A binder for the sulfatase-modifying factor enzyme-like domain-containing protein from Gammaproteobacteria has to settle on a surface made largely of loops, where acidic side chains lie among aromatic rings, prolines and exposed backbone. It must cover the nonpolar parts without leaving the polar groups between them short of partners. All structures and binding effects described here are computed from modelled interfaces, and none has been measured.

The target sequence, possibly one domain of the protein, is MNKLIEMVLVSGSPYQRGSDLSPDEQPVSLVTLSDFFIDVHPVTNEEFAVFVNQKGYERAEYWSEEGFKFIQENEITEPLYWRNSKWNGAKQPVTGISWYESEAYANFVGKELPTEAQWEFAAKGNDNRLYPWGDSQPSPSIANYAPDCEPLEFDRCSTEWDAHPQNRSPFGCMDMGGNLAEWCQDNYQPNYSWDKAHSDPVYISERQADHIVRGGSGLHDEDYMRCTCRDNYPPTVRDNIVGLRCVKNL

The starting design, a helical minibinder of 67 residues, is SVEELLEEIEEKLKKEGDIRNYKFIVQEIMRKARELLKNSSDEDYFKASYEIFLIARKARRERKEKE

Modelled complex:
């Protein structure tokens, strides 16, 4: 039995989604989530390696039709940076993976990608904190991010998921601010006006569209570390700025 | 070229009146960079990516300082 990522239970409750800090984080609303488990840390290369080694890229059952077509047409058989020694350390978060690859991995381990609301609640909790670790401004000791006042070397890479012990959400999730942004289930909408029910919300488009990413990366500044900050990429993007963590719904 | 993309993003961010649109400008430029550098080394791509995000980060900082 390979080591499993520890998960934490997030007990369902109403939480305040969004903020007044940006129009795309509005309207601010009370949203009710059901219980779910979430990975304490991002999926790392050592966990993702099980999927690769067990022929996950060859076994259509884990993939949507669109996702499997994407990897077959592009002859994709592993993450983009799988052989790059700066990015492929066992405890580094896996990156160079599309949304499709992230979804397939989640299916392989019997989990799902988080919804945007699940991710936000896991990062923020109920106390309206600015960052996953609280209201303290980011610093290099708290998070892997791009501080405004520091000249960074261009080839800086991700850190191991446990390198920043203060980067800890109210539920115990590590590294939710910085290092790598994380894929969510939701397709992008420019704000929350689409959501009328406010109950386990997830926006899914009928056509291919960008997906939500959260948390920011080592290339992003402190604004992207905010719990409520939203970003988005096409599902085919495989850059060195996005990875995943999973949830398990009950 | 990468240099031309860097000039393009600087110009677009300078003209942009809404800081929320900076991320869409960055995404447009990154799409062009991915195509331009698809056969280049990882390190060439990482350098271009870093420089694009650096330009965007500086533009956001300058915008915030004016406010």
């Amino acid at each position: 039995m390979n080591k499993l990522i520890e998960m934490v239970l997030v007990s369902g409750s109403p939480y305040q989604r969004g903020s007044d800090l940006s129009p795309d984080e509005q309207p601010v609303s009370l949203v009710t989530l059901s219980d779910f488990f979430i990975d304490v840390h991002p999926v790392t290369n050592e966990e993702f390696a099980v999927f690769v080694n067990q022929k996950g890229y060859e076994r259509a059952e884990y993939w949507s039709e669109e996702g499997f077509k994407f990897i077959q047409e592009n002859e994709i058989t592993e993450p983009l940076y799988w052989r790059n020694s700066k990015w492929n350390g066992a405890k580094q978060p896996v990156t160079g993976i599309s949304w499709y690859e992230s979804e397939a991995y989640a299916n392989f381990v019997g989990k799902e990608l988080p919804t945007e609301a699940q991710w936000e609640f896991a990062a923020k909790g109920n106390d309206n904190r600015l960052y996953p670790w609280g209201d303290s401004q980011p610093s290099p000791s708290i998070a892997n991010y791009a501080p405004d006042c520091e000249p960074l070397e261009f080839d800086r890479c991700s850190t191991e998921w446990d390198a920043h012990p203060q980067n800890r959400s109210p539920f115990g999730c590590m590294d939710m601010g910085g290092n790598l942004a994380e894929w969510c289930q939701d397709n992008y909408q420019p704000n929350y006006s689409w959501d009328k029910a406010h109950s386990d919300p997830v926006y899914i488009s009928e056509r291919q569209a960008d997906h939500i990413v959260r948390g920011g990366s080592g290339l992003h500044d402190e604004d992207y570390m905010r719990c409520t900050c939203r970003d988005n990429y096409p599902p085919t993007v495989r850059d060195n700025i996005v990875g995943l963590r999973c949830v398990k719904n009950l | 070229s990468v240099e031309e993309l860097l000039e393009e993003i600087e110009e677009k961010l300078k003209k942009e009146g809404d800081i929320r649109n900076y991320k869409f400008i960055v995404q447009e430029i990154m799409r062009k960079a991915r195509e331009l550098l698809k056969n280049s080394s990882d390190e060439d791509y990482f350098k271009a990516s870093y420089e694009i995000f650096l330009i965007a980060r500086k533009a956001r900082r300058e915008r915030k300082e004016k406010e």

The binder meets the target with its second and third helices. Each mutant is made from the working design, the best so far, and compared with it. All substitutions are in the binder.

The first mutant, K23H, replaces a helix 2 lysine that forms a salt bridge with target Asp24 and a hydrogen bond to the backbone of Arg230. Computed binding goes down sharply, and no reliable pose emerges. Histidine is shorter and mostly uncharged, so it probably cannot serve both partners.

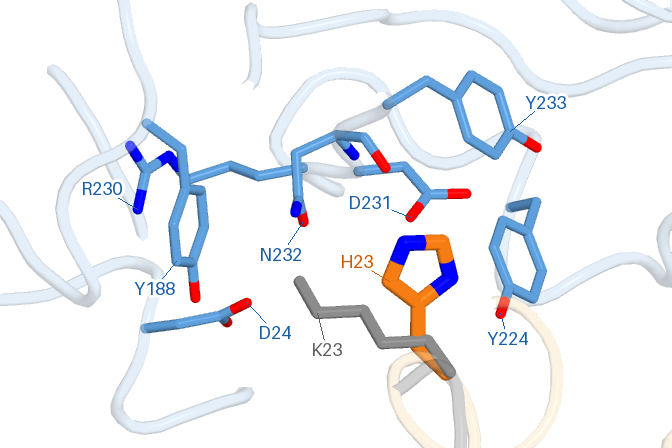
K23H is overlaid on the earlier pose near target Asp24 and Arg230, with the old side chain gray, the new one orange and target residues blue. These views use one predicted model apiece and draw its polar contacts as dashes; some don't hold up in repeat predictions, and the text doesn't count them.

The next combines Q27R, E43R and Y50F. Gln27 hydrogen-bonds to target Asp231 and the Asn232 backbone and rests on Tyr233. On helix 3, Glu43 grazes target Phe154, while Tyr50 lies against Leu152, Phe154 and Leu219 and bonds to the Leu152 backbone. The result is a large drop in computed binding. Arg27 gains salt bridges to target Asp24 and Asp231, but the pose shifts, Phe50 lacks the hydrogen bond, and binder Lys23 loses its backbone partner and nears target Arg226. The new ion pairs may not repay that disruption, though no single substitution can be blamed.

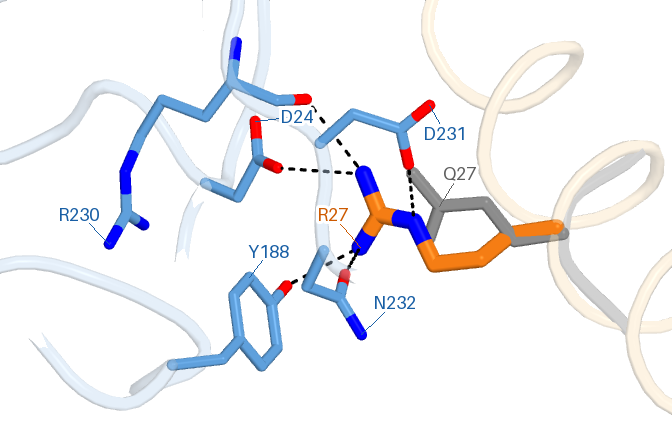
Q27R is shown with target Asp24, Tyr188 and Asp231, the old binder laid onto the new pose.

F46L alters a helix 3 ring that packs against target Tyr81, Trp87 and Asn240. Computed binding goes down. Leucine keeps only Asn240, and binder Arg60 and Lys64 lose their salt bridges to target Asp223. In this setting the smaller side chain seems to cover the aromatic patch less well.

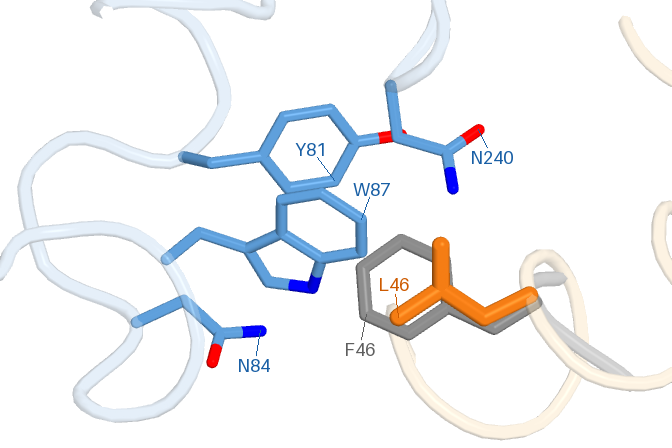
F46L is shown beside target Tyr81, Trp87 and Asn240.

F53Y adds a hydroxyl to the helix 3 phenylalanine that sits on target Leu219, His220 and Ile241. This lowers computed binding. The tyrosine loses Ile241 and helix 2 contacts rearrange, perhaps because the hydroxyl takes up room without finding a partner.

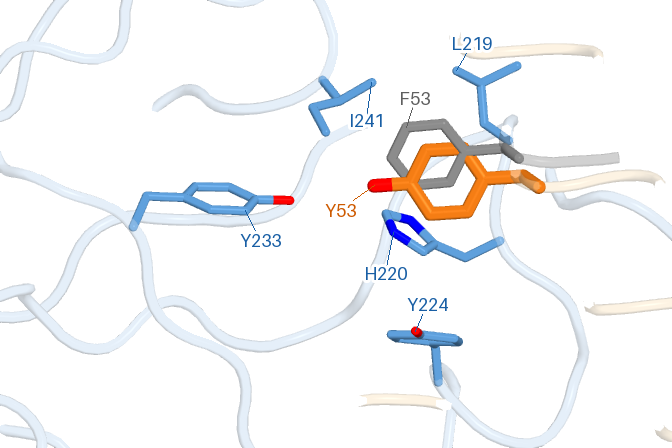
F53Y is shown among target Leu219, His220 and Ile241.

F24Y, D42F and S49V come together. Binder Phe24 rests on target Tyr188, Asp42 touches Tyr81 and hydrogen-bonds to Asn84, and Ser49 only brushes Leu219 and Asn240. Computed binding falls steeply, with no dependable pose. Phenylalanine cannot make the bond to Asn84 and valine is a poor helix former, but the effects cannot be separated.

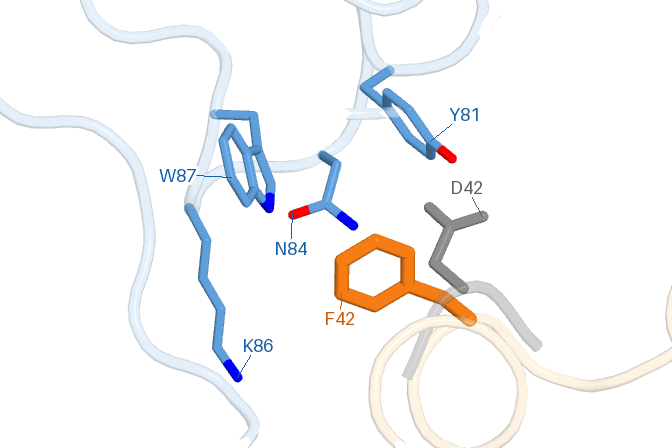
D42F is overlaid on the earlier pose near target Tyr81 and Asn84.

F53W puts a larger ring in place of the one on target Leu219, His220 and Ile241. Down goes computed binding. Tryptophan reaches target Tyr224 but, like tyrosine, gives up Ile241, which suggests that this spot is sized for phenylalanine.

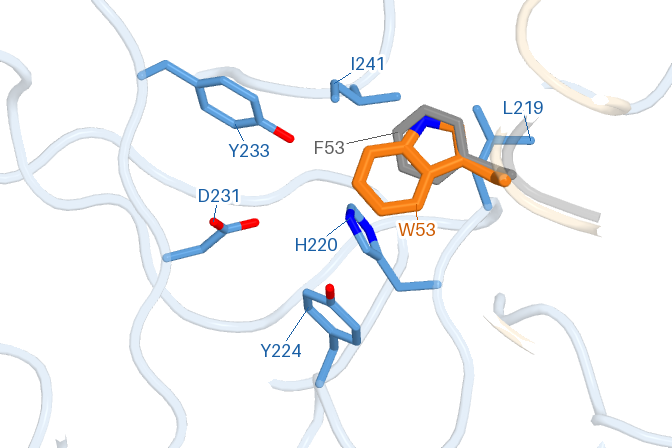
F53W is shown with target Leu219, His220, Tyr224 and Ile241.

Another mutant joins F46K, Y50F and R61E. It changes the ring on target Tyr81 and Trp87, the tyrosine bonded to the Leu152 backbone, and an arginine paired with Asp148. Computed binding declines. In a shifted pose, Lys46 leaves the aromatic patch for a salt bridge with target Asp155, Phe50 packs more widely without a hydrogen bond, and Glu61 sits near the like charge of Asp148. That repulsion is one plausible cost among several.

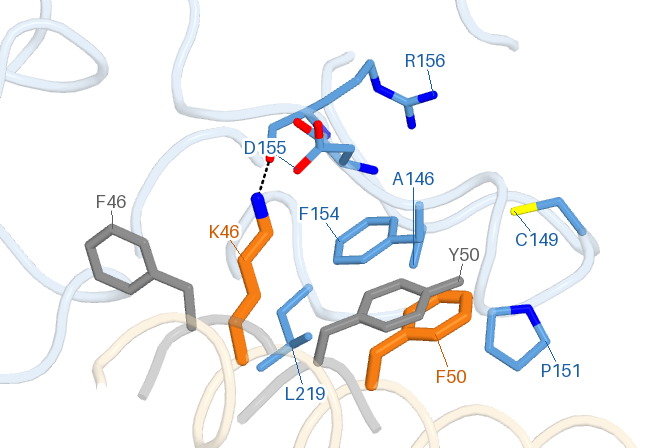
F46K and Y50F are shown with target Pro151, Phe154, Asp155 and Leu219.

Q27N, F46L and L54Y are then combined. Gln27 contacts target Asp231, Asn232 and Tyr233, Phe46 covers Tyr81, Trp87 and Asn240, and Leu54 on helix 3 has no steady partner. Computed binding goes up, and this mutant becomes the working design. Asn27 keeps both hydrogen bonds, Leu46 touches Tyr81 and Asn240, and Tyr54 lies along target Cys149, Glu150 and Pro151, bonding to the Cys149 backbone. On helix 2, binder Ile19, Arg20 and Tyr22 now meet target Asp223, Asp24 and Tyr224, respectively. Since F46L alone was unfavorable, the gain probably comes from the other two substitutions or from the combination.

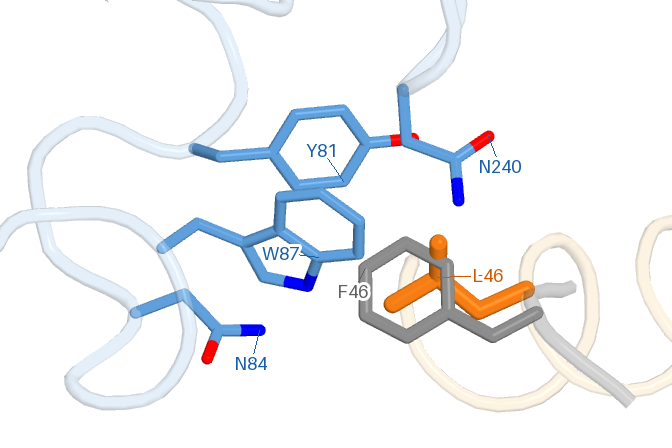
F46L, in the triple mutant, is shown beside target Tyr81, Trp87 and Asn240.

S41P changes a binder loop serine that has no lasting target contact. Computed binding decreases. Proline makes no contact either, yet the three newly gained helix 2 contacts disappear. A stiffer loop might alter how the helices sit, but the contacts do not establish a cause.

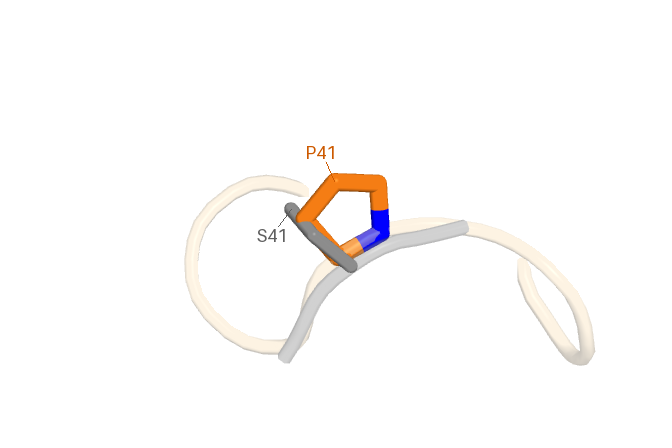
S41P is shown with no target residue close enough to be drawn.

R20M replaces the helix 2 arginine lying against target Asp24. Computed binding is essentially unchanged, and the working design keeps Arg20. Methionine packs on both Pro23 and Asp24 of the target, so a long side chain appears to suffice here without a charge.

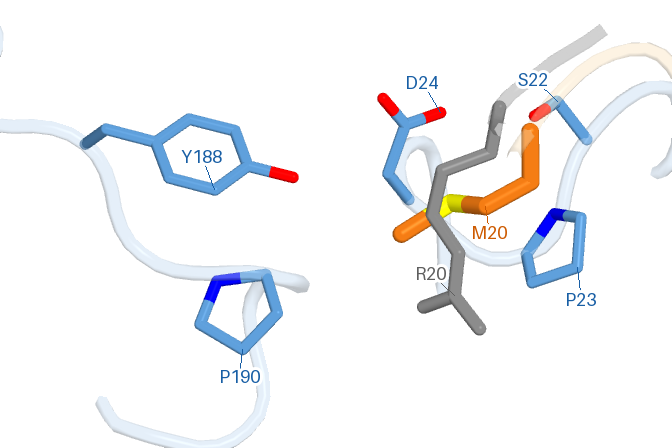
R20M is shown next to target Pro23 and Asp24.

Y22E exchanges the binder ring that rests on target Tyr224 for a carboxylate. With it, computed binding goes down. Glu22 finds no steady partner. Lost aromatic packing is a likely reason, and the nearby target Asp221 may also discourage a negative charge.

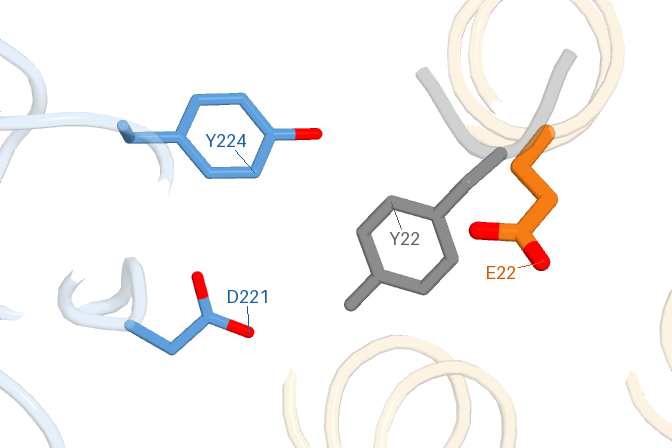
Y22E is shown near target Asp221 and Tyr224.

V26I, Y50L and R60L form one mutant. Binder Val26 skims target Tyr224, Tyr50 now packs on Phe154 and Leu219 and bonds to the Arg156 backbone, and Arg60 pairs with Asp223. Computed binding plunges, and the model cannot place the binder with confidence. The leucines can supply neither the hydrogen bond nor the salt bridge, though each substitution's share is unknown.

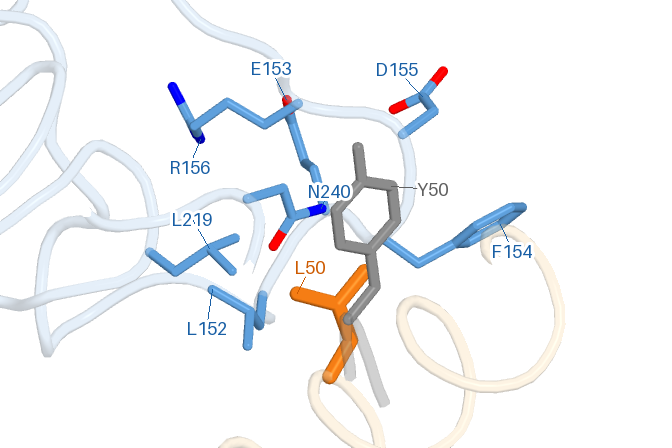
Y50L is shown among target Phe154, Arg156 and Leu219.

M30Q affects a helix 2 methionine in only slight contact with target Asp239. Computed binding drops. Glutamine holds no steady contact, and binder Ile19, Arg20 and Tyr22 lose their partners. Methionine may help support the binder's own fold, as its marginal contact explains little.

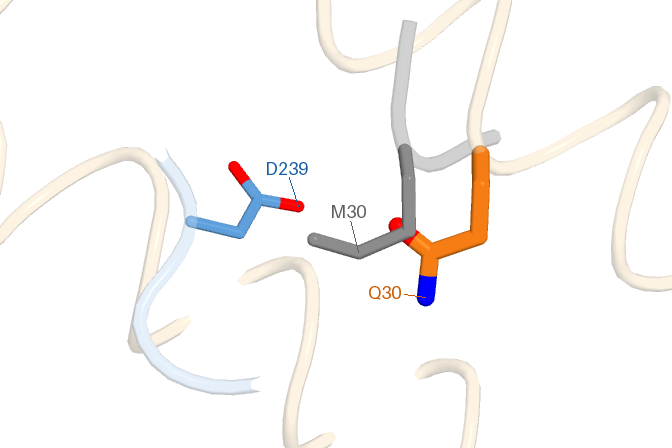
M30Q is shown near target Asp239.

N27Q restores the original glutamine where asparagine bonds to target Asp231 and the Asn232 backbone. The reversal brings computed binding down. Gln27 keeps only the Asp231 bond, and binder Ile19 and Tyr22 lose their contacts. This isolates a benefit of asparagine in the working design, perhaps because its shorter reach seats helix 2 better.

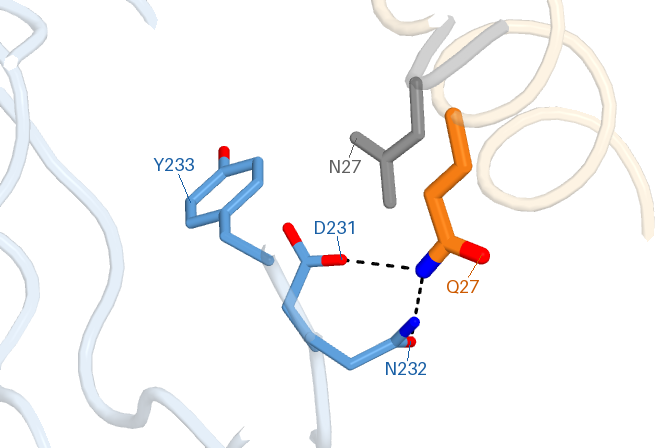
N27Q is shown against target Asp231, Asn232 and Tyr233.

D42Q changes a helix 3 aspartate that, in the working design, has lost its bond to target Asn84 and just grazes Leu80. Computed binding rises, and the substitution is carried forward. Gln42 hydrogen-bonds to Asn84 and the Leu80 backbone and packs on Tyr81, while binder Tyr50 gains contact with target Glu153 and a bond to Asn240. Glutamine is longer and can donate hydrogen bonds as well as accept them, which probably suits this loop.

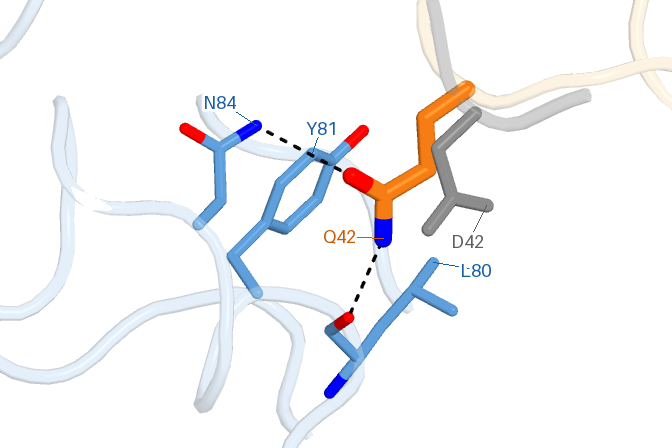
D42Q is shown with target Leu80, Tyr81 and Asn84.

R34K, Y50R and R61M are made together. Arg34 on helix 2 lies on target Val237 and pairs with Asp239, Tyr50 packs among Glu153, Phe154, Arg156 and Leu219 with two hydrogen bonds, and Arg61 touches Asp148. Computed binding goes down heavily, leaving no trustworthy pose. Replacing a well-enclosed ring with a positive charge near target Arg156 could be costly, but the other substitutions may contribute.

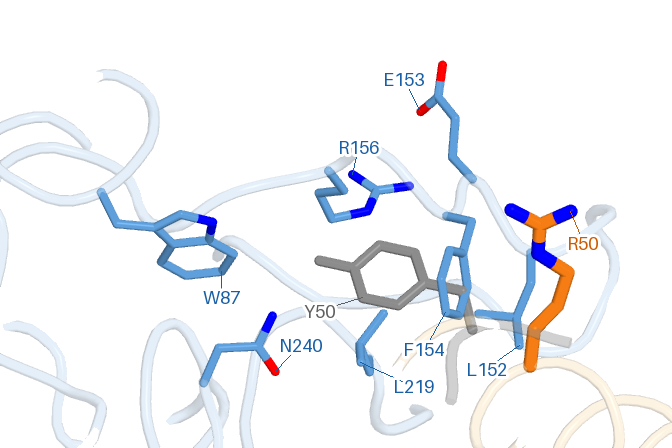
Y50R is shown among target Phe154, Arg156, Leu219 and Asn240.

The best design overall is the D42Q mutant, which differs from the start by Q27N, D42Q, F46L and L54Y. Its computed binding is far higher, and its interface is predicted with confidence.

Its sequence is SVEELLEEIEEKLKKEGDIRNYKFIVNEIMRKARELLKNSSQEDYLKASYEIFYIARKARRERKEKE

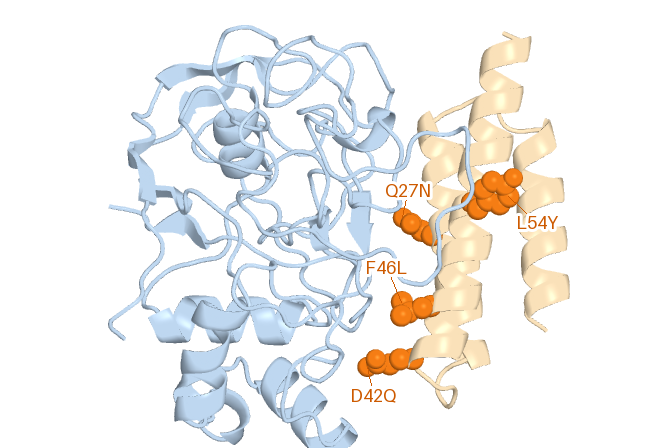
The final complex is shown with the target pale blue, the binder pale orange and the side chains that differ from the start as orange spheres.

The predictions favor a binder with aromatic packing at the center and well-matched polar groups around it. On helix 2, they favor Lys23 for target Asp24 and the Arg230 backbone, the short amide of Asn27 for Asp231 and Asn232, and the ring of Tyr22 on Tyr224. On helix 3, they favor the longer amide of Gln42 at the target's Leu80 to Asn84 loop, and Phe53 on Leu219 and His220.

Other preferences are less certain. Every mutant lacking Tyr50 has lower computed binding, but each carries other substitutions, and Tyr54 on target Pro151 is never tested alone. Position 46 appears to want a nonpolar side chain, with leucine accepted only alongside other changes. Binder Arg34, Arg57, Arg60, Arg61 and Lys64 face the target's acidic patches and seem worth keeping, whereas position 20 tolerates methionine. The predictions disfavor histidine at 23, an acid at 22 and larger rings at 53, and they warn against proline at 41 and glutamine at 30, even though those positions hardly meet the target.